Q: The target is the Odoribacter RNA polymerase sigma-24 subunit, ECF subfamily: MGNDFLFTRIKQGDEKALEKFTKENYLFFCALANRYVNDVQEAEDIVQEVLIRLWENRRHYQDITCLRSFVYTMIRNQSLNLIRNRKRSSQHFHLLPEEEENNFFNILVEEESNRLLFNAINTLAPQSAAIIQLSLQGLKNEEIARELSISENTVKVLKYRSLKKLRQLLHHRIFNILAFYI

The starting minibinder is: MDIKQAAFRYALLRVLARQSGGDEDSDAIRAFARLFYKAVVARLTPEEREEFERLTRENIEKLL

A: All structures and effects here come from computation, not experiment.

Q: Does Q19->M make the binder weaker?

A: Not weaker; it is predicted to be stronger, and becomes the reference. In helix 1, glutamine touches only target L163, while methionine also reaches Y160 and K164. Its flexible, nonpolar chain probably suits the tyrosine ring and the lysine's hydrocarbon stem.

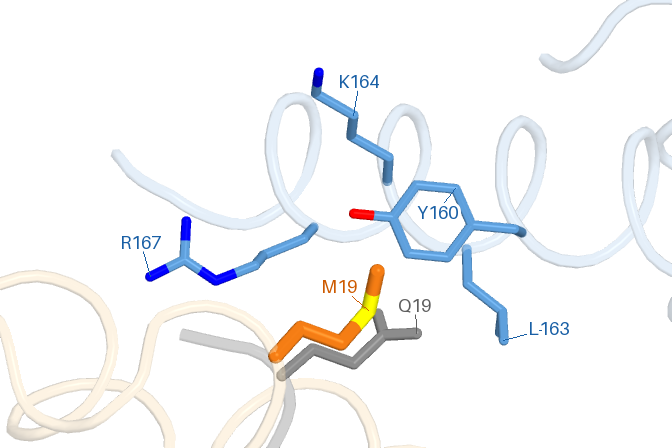
Q19->M beside target Y160, L163 and K164, with the old side chain gray, the new one orange and target residues blue. The close-ups each come from a single predicted structure, whose polar contacts are dashed; some don't hold up in repeat predictions, and the text doesn't count them.

Q: Any binding penalty from L35->M?

A: None predicted, and no bonus either, so leucine stays. Both side chains rest against target V109 and Y181 from helix 2. Methionine adds L178 to no evident benefit.

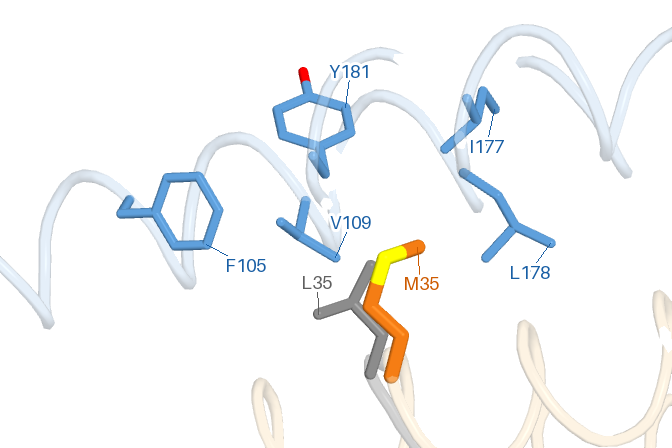
L35->M beside target V109, L178 and Y181.

Q: Stronger or weaker with I29->V, R43->K and L63->M?

A: Much weaker in the prediction, with no reliable bound arrangement. In the reference, binder I29 meets target R167 and I174, R43 forms a salt bridge with target E110, and L63 hardly participates. Shortening the first two may loosen helix 2, but no mutation is isolated.

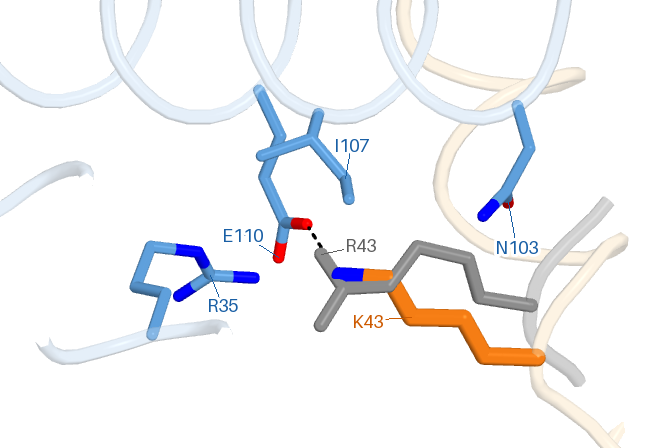
R43->K beside target N103, I107 and E110.

Q: Is L35->Y a gain or a loss?

A: A predicted loss. Tyrosine trades target V109 and Y181 for F105, L178 and I182, while binder A31 and F32 lose some packing. The ring seems too bulky for a site that accepts leucine or methionine.

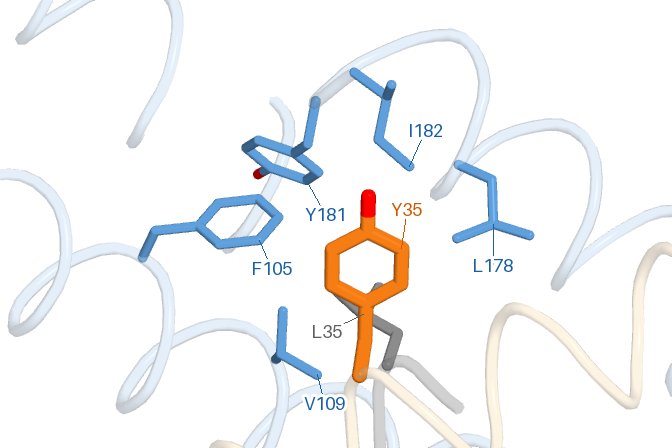
L35->Y among target F105, V109, L178, Y181 and I182.

Q: Do L16->F, I29->V and K38->E weaken binding?

A: Yes, severely by prediction, and the binder cannot be placed with confidence. Its L16 normally lies against target L163, L166 and R167, with I29 also meeting R167; K38 has no stable partner. Reshaping that packing may be responsible, though the individual effects are unknown.

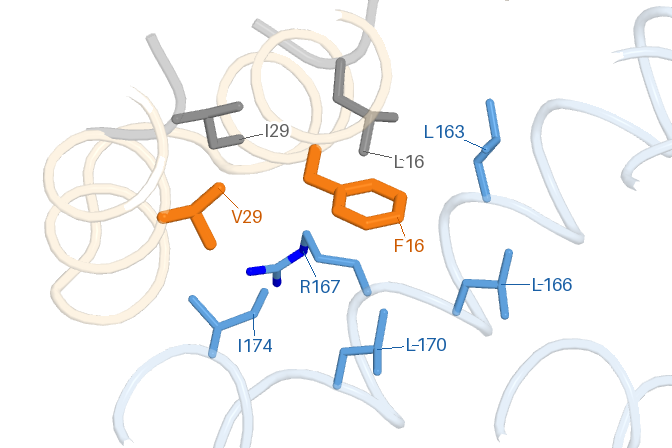
L16->F and I29->V near target L163, L166, R167 and I174.

Q: Does F8->D carry a penalty?

A: Neither penalty nor bonus is predicted, and phenylalanine stays. Aspartate still touches target L136, while small contacts come and go elsewhere. The aromatic ring appears dispensable at this helix 1 position.

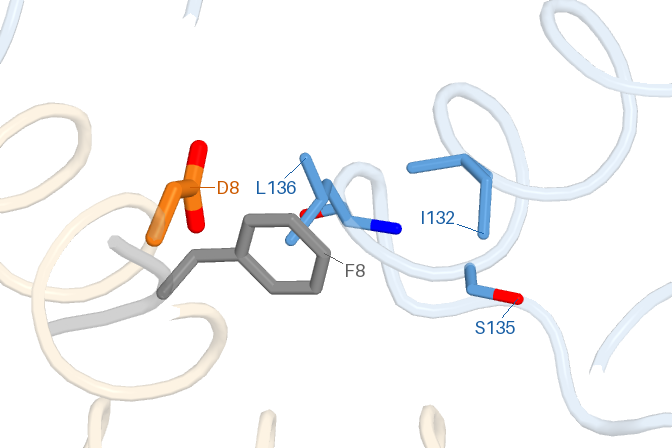
F8->D beside target I132, S135 and L136.

Q: Which word fits M19->Y, A28->S and F36->A: stronger or weaker?

A: Weaker, as modelled. Binder Y19 loses target K164, S28 swaps packing against target F175 for a hydrogen bond to H171, and A36 no longer reaches target S113. Lost nonpolar packing may outweigh the new polar contacts.

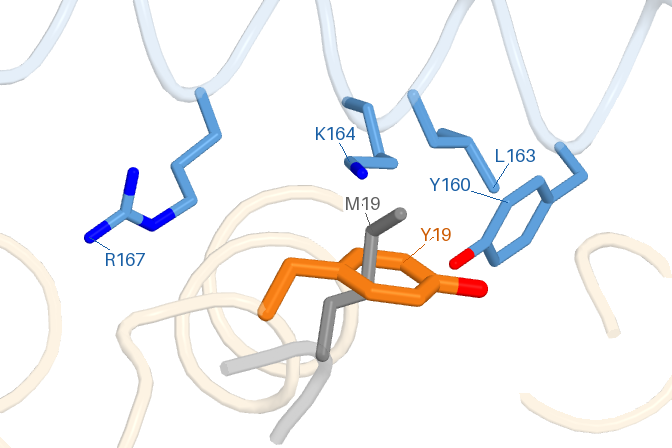
M19->Y beside target Y160, L163, K164 and R167.

Q: Gain or loss from D25->A, L35->M and F36->Y?

A: A computed gain, making this helix 2 variant the reference. Binder Y36 keeps target S113, adds E110 and hydrogen-bonds to N114. A25 still touches target H171 but gives up a hydrogen bond to it and a salt bridge to R167. M35 adds target L178, yet is neutral alone, so the tyrosine hydroxyl or the alanine is the likelier cause.

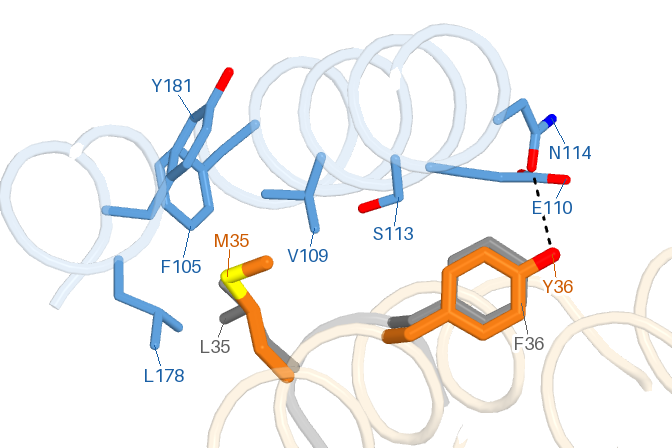
L35->M and F36->Y near target V109, E110, S113, N114 and L178.

Q: Is the binder weaker with R9->K, L12->Q and F32->M?

A: Yes, it is predicted to be far weaker, with no trustworthy pose. In the reference, binder R9 hydrogen-bonds to target N114, L12 touches target L166, and F32 nestles among target S113, I174, I177 and L178. Adding polarity and removing a ring plausibly disrupt the hydrophobic center of the interface.

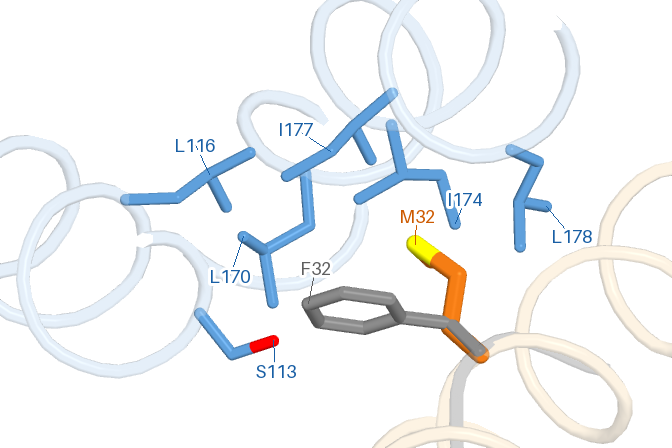
F32->M, overlaid on the reference pose, among target S113, I174, I177 and L178.

Q: Any penalty from M19->S, S20->Y and A28->I?

A: Yes, a large predicted one. Serine abandons methionine's patch around target Y160 and L163, and binder Y20 finds no lasting partner. I28 gains target H171 and F175, but binder Y36 loses its hydrogen bond to N114. Removing methionine is a plausible cause, given its earlier benefit.

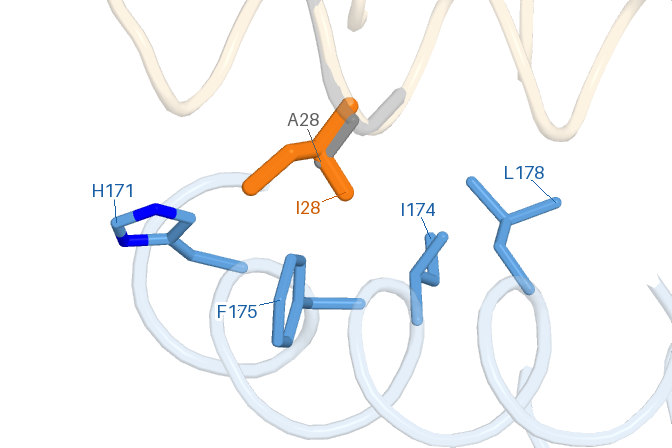
A28->I beside target H171, I174 and F175.

Q: Stronger or weaker with N59->Q?

A: Stronger by prediction, and this becomes the reference. Asparagine in helix 3 makes no consistent contact, whereas glutamine hydrogen-bonds to the backbone of target S135. The extra methylene probably brings the amide within reach. Binder L12 also gains target L117 and L136, and F32 gains L170.

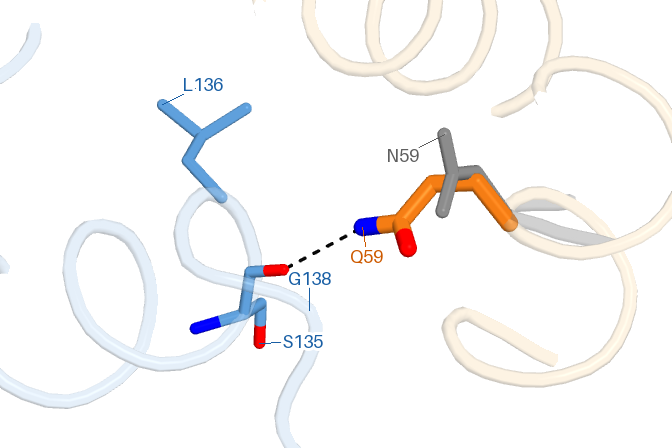
N59->Q beside target S135, L136 and G138.

Q: Does R9->S count as a gain or a loss?

A: A modelled loss. Serine hydrogen-bonds to target N114 but lacks arginine's packing against N114 and L117. Nearby, binder F8 shifts partners and L12 loses target L117 and L136. Arginine's long stem seems to supply something a hydrogen bond cannot replace.

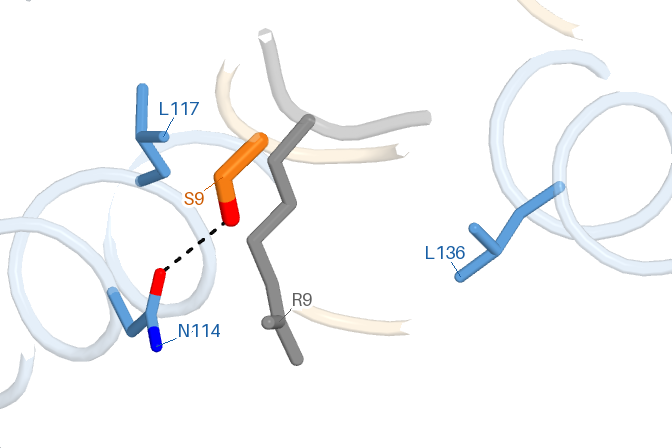
R9->S beside target N114, L117 and L136.

Q: Do A25->K, R43->K and K62->I make a weaker binder?

A: Yes, weaker binding is expected. Binder K25 still touches target H171. K43 keeps the salt bridge to target E110 but loses N106 and I107. I62 loses target K140 and the hydrogen bond to G138's backbone, which its nonpolar side chain cannot make. Either set of losses could matter.

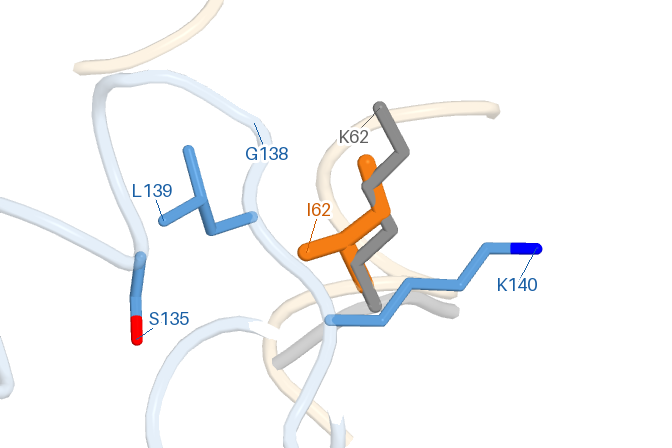
K62->I beside target G138, L139 and K140.

Q: Is there a penalty for S20->G, M35->L and A42->P?

A: None; the prediction is a bonus, and this variant becomes the reference. Binder positions 20 and 42 only graze target R167 and N106, before and after, and leucine keeps methionine's target partners V109, I177 and Y181. Binder A39 gains target E110, but the contacts do not really explain the improvement.

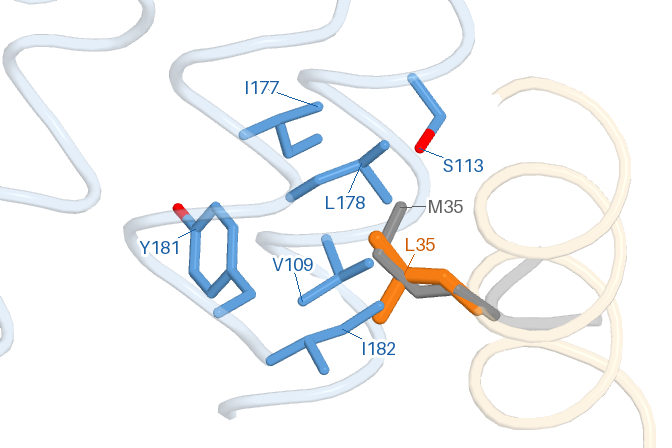
M35->L beside target V109, I177 and Y181.

Q: With L16->F, A25->I and A28->N, is binding stronger or weaker?

A: Far weaker, as computed. Binder F16 adds target L170 and I25 adds R167, while N28 remains peripheral. However, binder L12 loses target L136 and L166, and F32 loses L170. The larger side chains may displace well-seated neighbors.

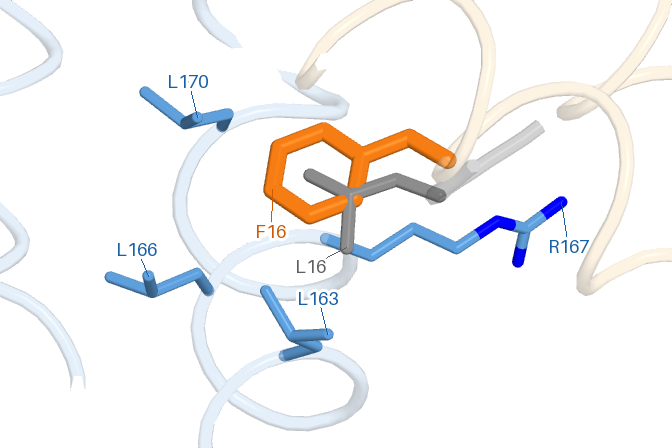
L16->F among target L163, L166, R167 and L170.

Q: Are F8->I, D23->S and A39->L a gain or a loss?

A: A large predicted loss. Binder I8 keeps only target L136, and loop residue S23 forfeits the salt bridge to target R167. L39 reaches target Y181, while binder L35 loses V109. Since position 8 tolerates aspartate, the missing charge or crowding at 39 seems more suspect.

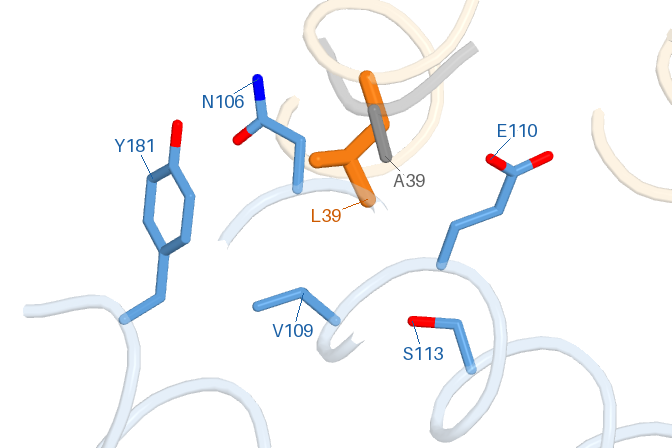
A39->L beside target N106, V109, E110 and Y181.

Q: Which design comes out best overall?

A: The one carrying Q19->M, S20->G, D25->A, F36->Y, A42->P and N59->Q, with leucine restored at 35. It is predicted to bind far better than the start, through a confidently modelled interface.

Its sequence is: MDIKQAAFRYALLRVLARMGGGDEASDAIRAFARLYYKAVVPRLTPEEREEFERLTREQIEKLL

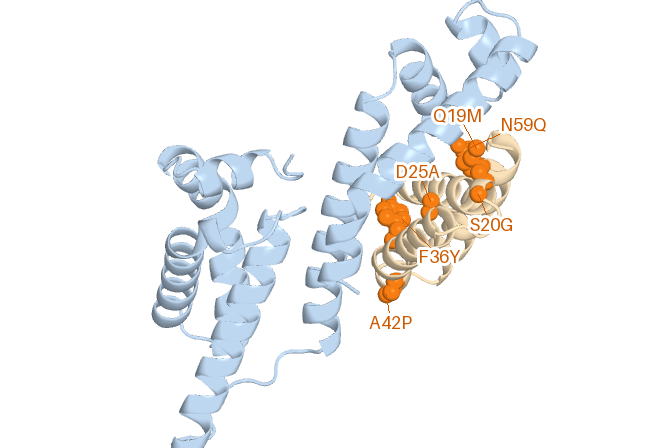
The final complex, with the target pale blue, the binder pale orange and side chains that differ from the start as orange spheres.

Q: What does this target want from a binder?

A: The predictions favor closely fitted hydrophobic side chains on two helices. In helix 1, binder L12, L16 and M19 cover target L117, L136, Y160, L163 and L166. In helix 2, F32 and either leucine or methionine at 35 cover target V109, I174, I177 and Y181.

Around that core, they favor polar side chains with enough reach: binder R9 and Y36 to target N114, and Q59 and K62 to the target backbone at S135 and G138. Binder D23 and R43 complement the charges of target R167 and E110.

They disfavor serine at 9 and tyrosine at 35. Less certainly, because these mutations come in groups, they argue against enlarging 16 or 39, shrinking 19, 29 or 36, making 12 polar, or removing the ring at 32 or the charge at 23.